Target, an MIT domain-containing protein from Rotaria sp. Silwood2 (possibly a single domain): MNSTEKAVEKLTGKIRHDLAMLYRQEAEHALNEQDDRITAKRLFAKSAKCYELLANETREKVKQYETTQRP

Starting nanobody: QVQLQESGGGLVQAGGSLRLSCAASGSISRINIMGWYRQAPGKQRELLASISSLGSTNYADSVKDRFTISRDNAKNTVYLQINSLKPEDTAVYYCNSINFDYDGPGEDYWGQGTQVTVSS

Modelled complex:
Amino acid sequence: MNSTEKAVEKLTGKIRHDLAMLYRQEAEHALNEQDDRITAKRLFAKSAKCYELLANETREKVKQYETTQRP
Amino acid sequence: QVQLQESGGGLVQAGGSLRLSCAASGSISRINIMGWYRQAPGKQRELLASISSLGSTNYADSVKDRFTISRDNAKNTVYLQINSLKPEDTAVYYCNSINFDYDGPGEDYWGQGTQVTVSS
């Protein structure tokens, strides 16, 4: 993993959420204003990966409640 | 290609303030995250603050009450306001940009650094 990928993995949820939104905005621009479906598909996929990473962070918090929750 | 030029460093007395600037030029991606790092002699480089092209910020816990990152997108410039400076803040301060193009994993760019020296 190169230094850029390592830096991105250390980003907080706020910054990663912005990246997801930026990729989505660029995907919509490529599709709606340039009719570039290939670029739009790639950018939507990058946005989805960012949201997946955010969801994983949230799921880890759920696991924390499950392991510390008492009936 | 992105070029980053830091400025605003110098010698300052403890308790003082400085405003660091980082001007970006070249092929700047619309999707970018800019940040400030520092490295003191013999230490690892540490992230201080980052800001996205949408304006969301993040701070290291050690500096969040004294440092403020901001950006001016019209000038492609990012700032770090550093207040209540301590001798421990003495380091070379680096600007970084992570540019996310449409085809690859993103490209990491660094400035040459600006020295901040805090005298007691």

The site lay mainly on helices, where target Val8, Ile15, Leu19, Leu22 and Tyr23 offered hydrophobic surface, and target Asp18, Glu26, Arg42 and Lys46 supplied charge. All three of the nanobody's binding loops (CDR1 to CDR3) touched it. Below, residues belong to the binder unless marked as the target's, and the baseline is the best design so far. All structures and binding effects were computed, and none was tested experimentally.

## Mutant 1

N58I in CDR2 was predicted to be neutral. Asn58 had hydrogen-bonded to target Thr12, whereas isoleucine lay against target Lys14 and Ile15, apparently an even trade of polar contact for packing. The starting design remained the baseline.

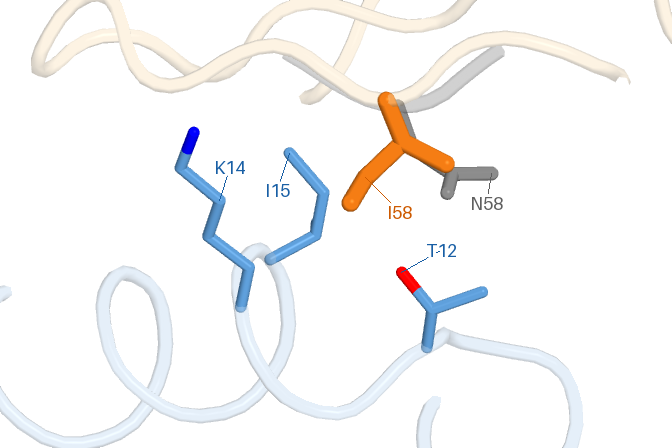
N58I near target Thr12, Lys14 and Ile15, with the old side chain gray, the new one orange and target residues blue. In every panel, a dashed line is a polar contact in that particular model; the text follows the consensus of the predictions, so the two can differ.

## Mutant 2

Together, R30Y, I33L, S52K and D108S were predicted to be deleterious. No reliable pose emerged. The swaps removed Arg30's salt bridge to target Glu26 and the Ser52 hydroxyl that bonded to target Asp18, but neither loss could be singled out.

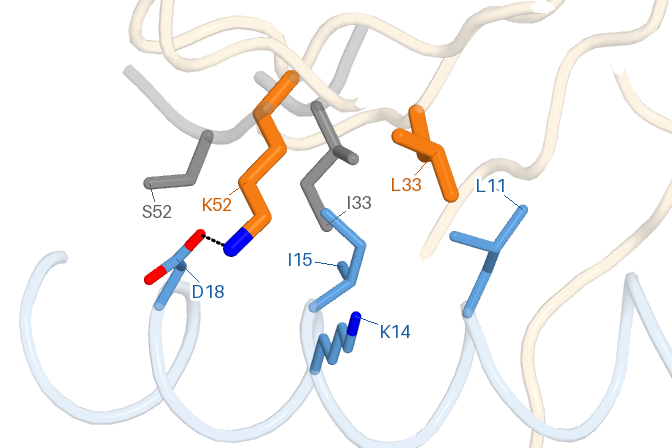
S52K and I33L beside target Leu11, Lys14, Ile15 and Asp18.

## Mutant 3

The prediction for I31G, F100E, D101E and D103E was deleterious. The complex could not be modelled with confidence. Phe100 had rested on target Val8, Leu19 and Tyr23, so placing a carboxylate in this hydrophobic patch was one plausible cause.

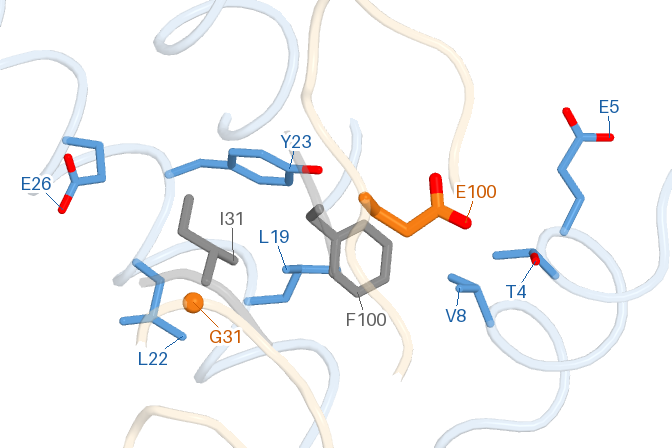
F100E and I31G laid onto the earlier pose, near target Val8, Leu19, Leu22 and Tyr23.

## Mutant 4

Combining R30T, I51K, L54A and Y102F had a deleterious predicted effect. The binder's placement became uncertain. Arg30 and Tyr102 both lost groups that had bonded to target Glu26, and alanine offered less surface than Leu54 to target Leu22; any of these might have contributed.

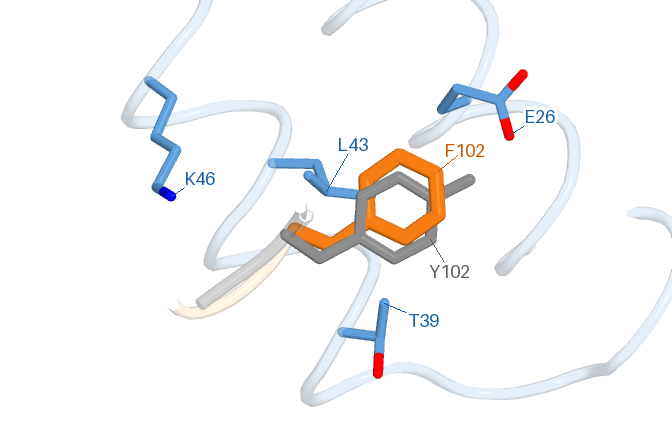
Y102F among target Glu26, Thr39, Leu43 and Lys46.

## Mutant 5

I31G with I98T was predicted to be neutral. Glycine gave up Ile31's packing against target Leu22, Tyr23 and Glu26, and Thr98 made no lasting contact. The pose shifted, and new packing, including Phe100 against target Ile15, may have compensated.

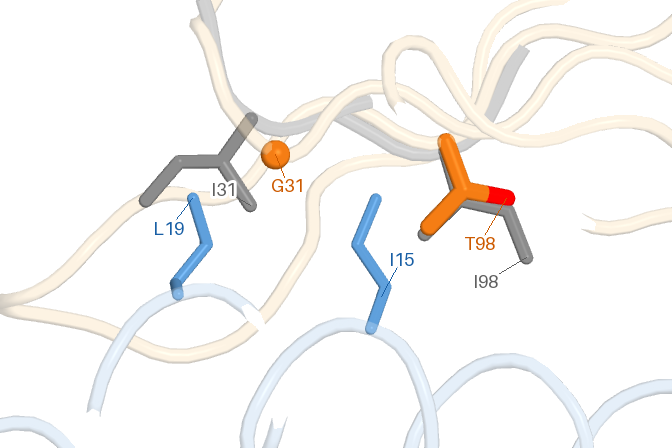
I31G and I98T with target Ile15 and Leu19, the old binder laid onto the new pose.

## Mutant 6

R30N, T57E, N58H and E107L together gave a neutral prediction. Asn30 replaced the salt bridge to target Glu26 with a hydrogen bond, suggesting that an uncharged polar group could serve there. His58 still lay against target Thr12, Glu57 lacked the backbone bond to target Lys14, and Leu107 made no stable contact.

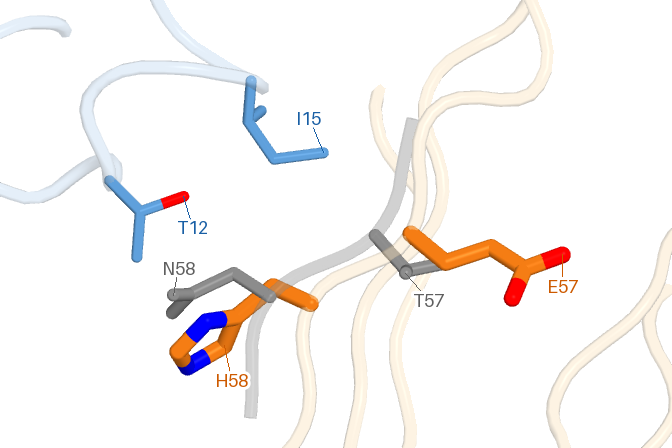
N58H and T57E beside target Thr12 and Ile15.

## Mutant 7

The swaps I33W, S52R, N58Q and D101E were predicted to be deleterious. No dependable pose was found. Ile33 had packed against target Ile15 and Ser52 against target Asp18, where larger residues may not have fitted. Mutant 2 had also changed both positions, though neither was tested alone.

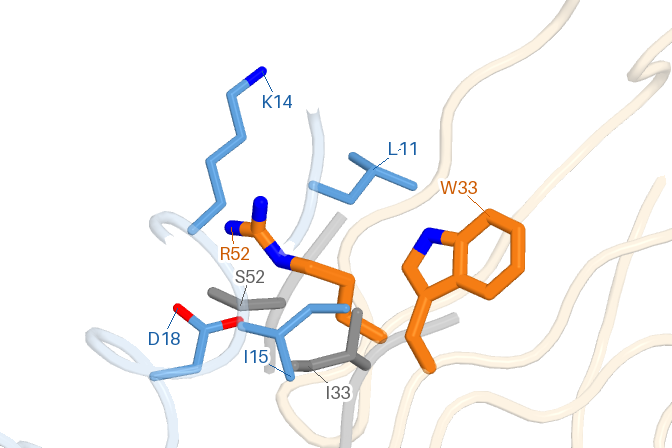
S52R and I33W near target Leu11, Lys14, Ile15 and Asp18.

## Mutant 8

I98V in CDR3 was computed to be neutral. Ile98 had only grazed target Thr4, Ala7 and Val8, and valine still brushed that alanine, so there was probably little packing to lose.

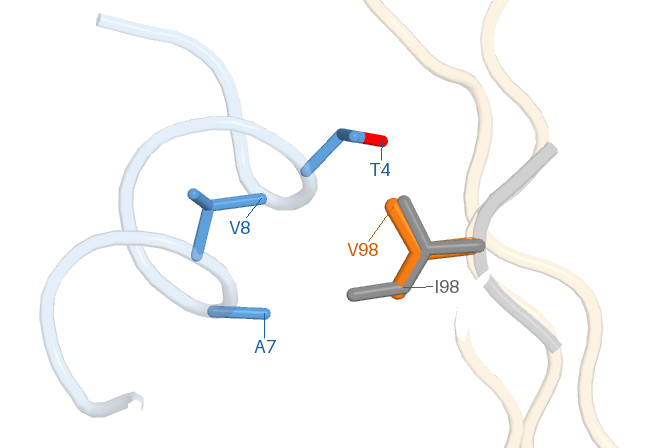
I98V facing target Thr4, Ala7 and Val8.

## Mutant 9

For S53I with I98Y, the predicted effect was neutral. The larger side chains turned glancing contacts into packing, Ile53 on target Leu22 and Tyr98 on target Ala7, while Thr57 lost its backbone bond to target Lys14.

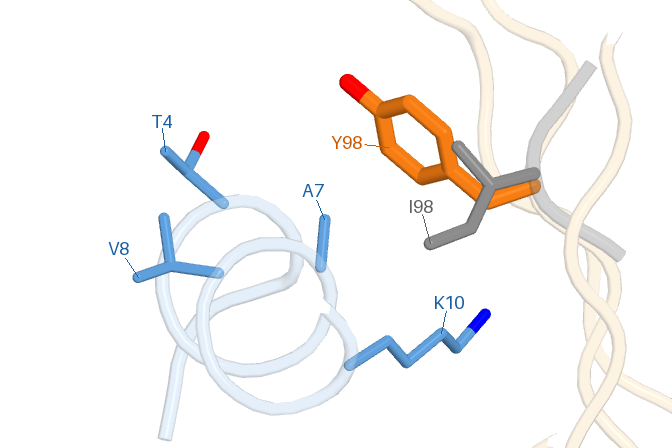
I98Y beside target Thr4, Ala7, Val8 and Lys10.

## Mutant 10

S53L alone was predicted to be neutral. Leucine settled against target Leu22, which serine had scarcely reached. As with isoleucine, extra hydrophobic contact at this CDR2 position seemed tolerated but unrewarded.

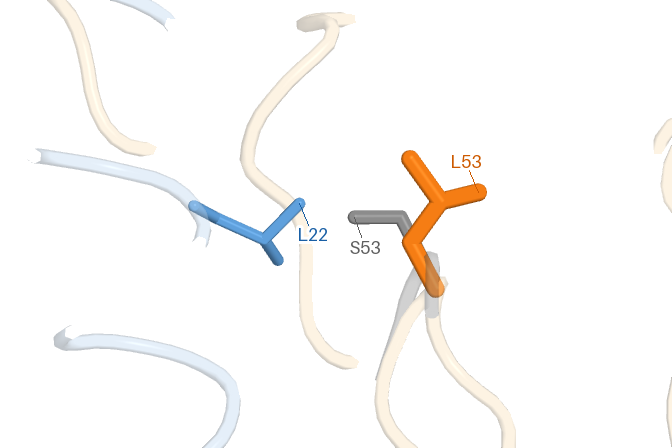
S53L next to target Leu22.

## Mutant 11

Modelling rated D103Q with G106Q as neutral. Asp103's salt bridge to target Arg42 gave way to a faint contact, and Gln106 found no steady partner. That bridge therefore appeared dispensable. The baseline was still the starting design.

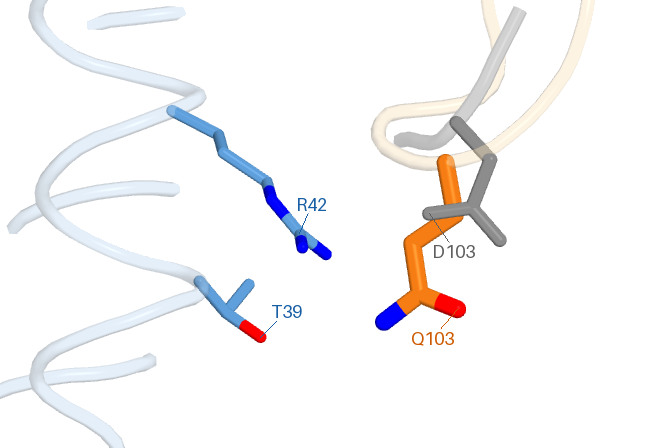
D103Q near target Thr39 and Arg42.

## Mutant 12

D103Y with D108Q was predicted to be strongly beneficial and became the baseline. Asp108 had hardly reached target Thr4; Gln108 packed against it, formed a backbone hydrogen bond with it and bonded to the backbone of target Ser3. Tyr103 surrendered the salt bridge to target Arg42, while Asp101 gained a backbone bond to target Tyr23. Anchoring near the target's N-terminus may have helped, but the swaps were not separated.

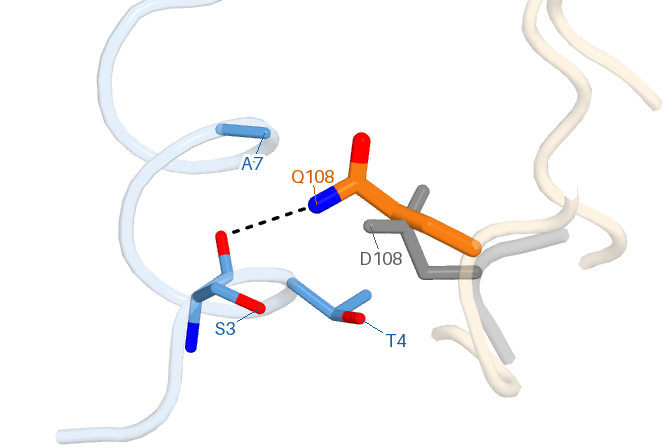
D108Q beside target Ser3, Thr4 and Ala7.

## Mutant 13

P105D had a beneficial predicted effect and was carried forward. Proline had packed against target Thr4 and Val8, whereas aspartate formed salt bridges with target Arg42 and Lys46. Tyr102 also gained a hydrogen bond to target Asp36. Pairing one carboxylate with two positive side chains probably outweighed some lost CDR1 packing.

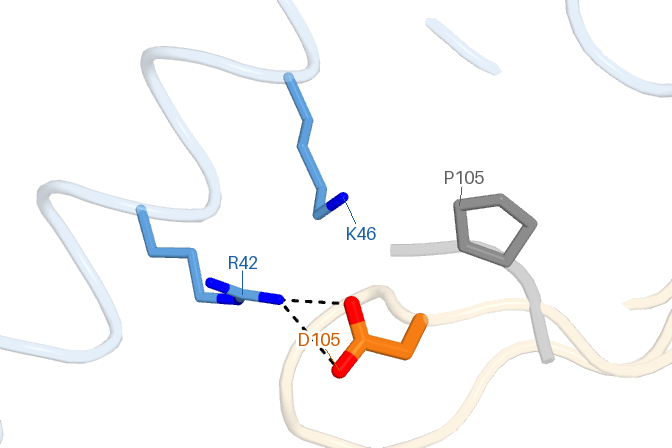
P105D with target Arg42 and Lys46, the old binder laid onto the new pose.

## Mutant 14

N58Y was predicted to be neutral and was not kept. Tyrosine lost the hydrogen bond to target Thr12 and only skimmed target Thr12 and Ile15. As in mutant 1, that bond seemed to matter little.

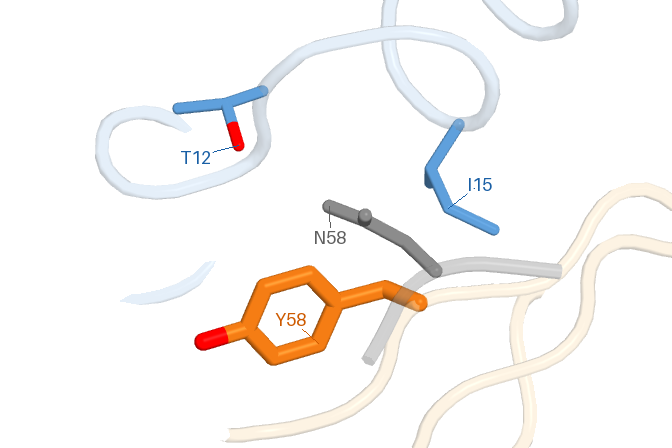
N58Y near target Thr12 and Ile15.

## Mutant 15

L54V, Y102L, Y103N and G104A were together predicted to be strongly deleterious. Val54 kept its predecessor's contacts, but Leu102 could not retain the hydrogen bond to target Asp36, and the backbone bond at position 104 moved from target Tyr23 to target Lys46. Asn103 bonded to target Arg42, while Asp105 lost its bridge to that residue and approached the like-charged target Glu5. CDR3 appeared to have rearranged unfavorably.

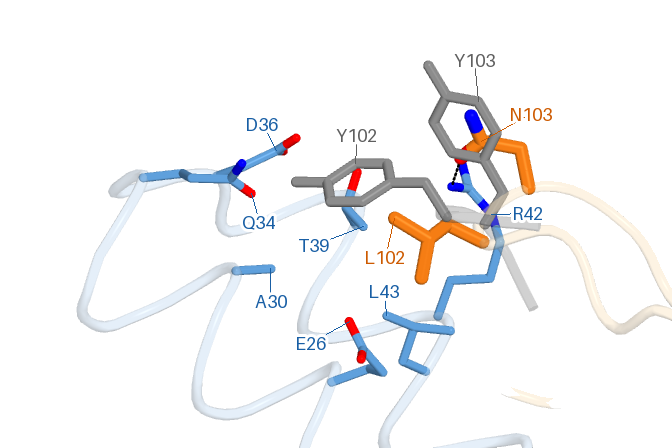
Y102L and Y103N among target Glu26, Asp36, Arg42 and Leu43.

## Mutant 16

I98L gave a neutral prediction, leaving the baseline unchanged. Packing moved from target Val8 to target Ala7, apparently exchanging one small hydrophobic contact for an equivalent one.

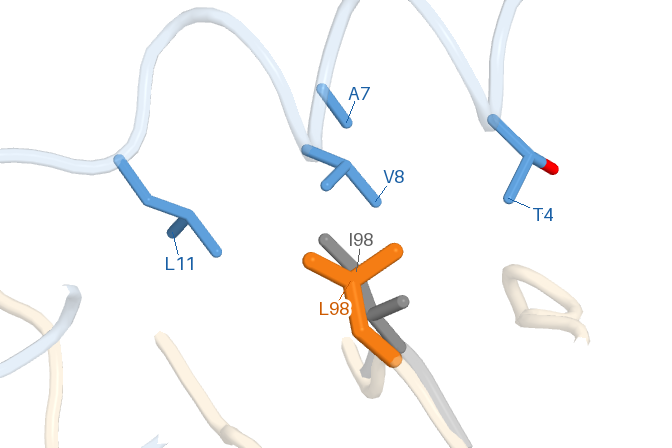
I98L facing target Thr4, Ala7, Val8 and Leu11.

## Mutant 17

The combination of S53T, N58Y, I98L and G106A was predicted to be beneficial, and all four swaps entered the baseline. Leu98 packed against target Ala7, while Thr53, Tyr58 and Ala106 touched the target only lightly. Arg30 and Ile31 regained packing on target Glu26 and Tyr23, respectively. N58Y and I98L had each been neutral alone, which pointed to the other swaps or a joint effect; the contacts did not settle which.

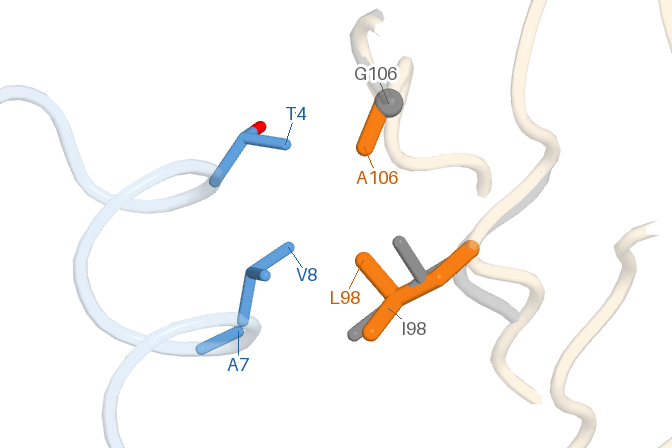
I98L and G106A near target Thr4, Ala7 and Val8.

## Mutant 18

Y102N with G104F was predicted to be strongly deleterious and was discarded. Asn102 lost tyrosine's contacts with target Ala30, Gln34 and Asp36, and the backbone bond at position 104 again switched from target Tyr23 to target Lys46. Asp105 lost both salt bridges and neared target Glu5. Glycine permits backbone shapes that other residues disfavor, so replacing it may have distorted the loop, though Tyr102 changed too, as in mutant 15.

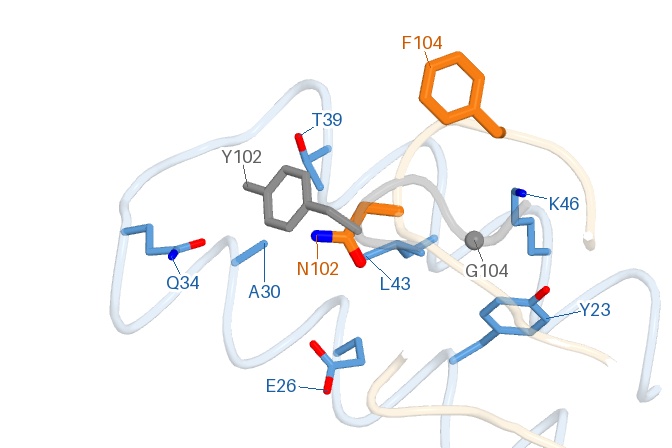
Y102N and G104F among target Tyr23, Ala30, Thr39, Leu43 and Lys46.

## Final design and target preferences

Mutant 17 was the best design, with predicted binding far better than the start and a confidently modelled interface. It carried S53T, N58Y, I98L, D103Y, P105D, G106A and D108Q.

Final sequence: QVQLQESGGGLVQAGGSLRLSCAASGSISRINIMGWYRQAPGKQRELLASISTLGSTYYADSVKDRFTISRDNAKNTVYLQINSLKPEDTAVYYCNSLNFDYYGDAEQYWGQGTQVTVSS

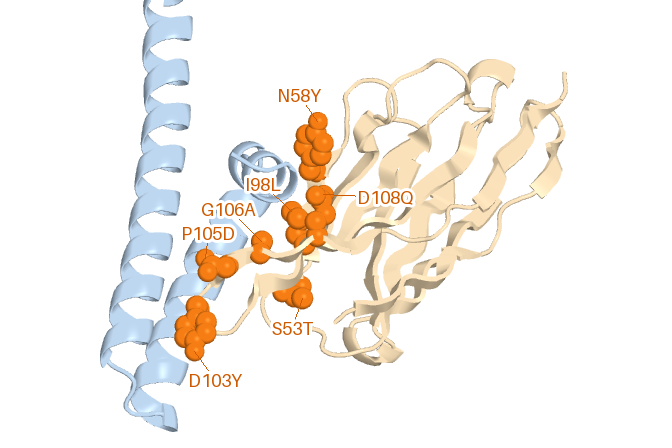
The final complex, with the target pale blue, the binder pale orange and side chains that differ from the start as orange spheres.

The predictions favored a hydrophobic center, with Ile31, Ile33, Leu54 and Phe100 covering target Val8, Ile15, Leu19, Leu22 and Tyr23. Around it, the best models kept the small hydroxyl side chains of Ser52 and Ser56 at target Asp18, and a hydrogen-bond donor at position 30 for target Glu26. In CDR3 they favored Tyr102 reaching target Asp36, glycine at 104, aspartate at 105 pairing with target Arg42 and Lys46, and Gln108, introduced with Tyr103, against target Thr4.

Positions 53, 58 and 98 accepted varied side chains, with no predicted gain from any single swap. On evidence from combined swaps only, the predictions argued against a charge at 100, long basic residues at 52 and, above all, replacing Tyr102 and Gly104 together.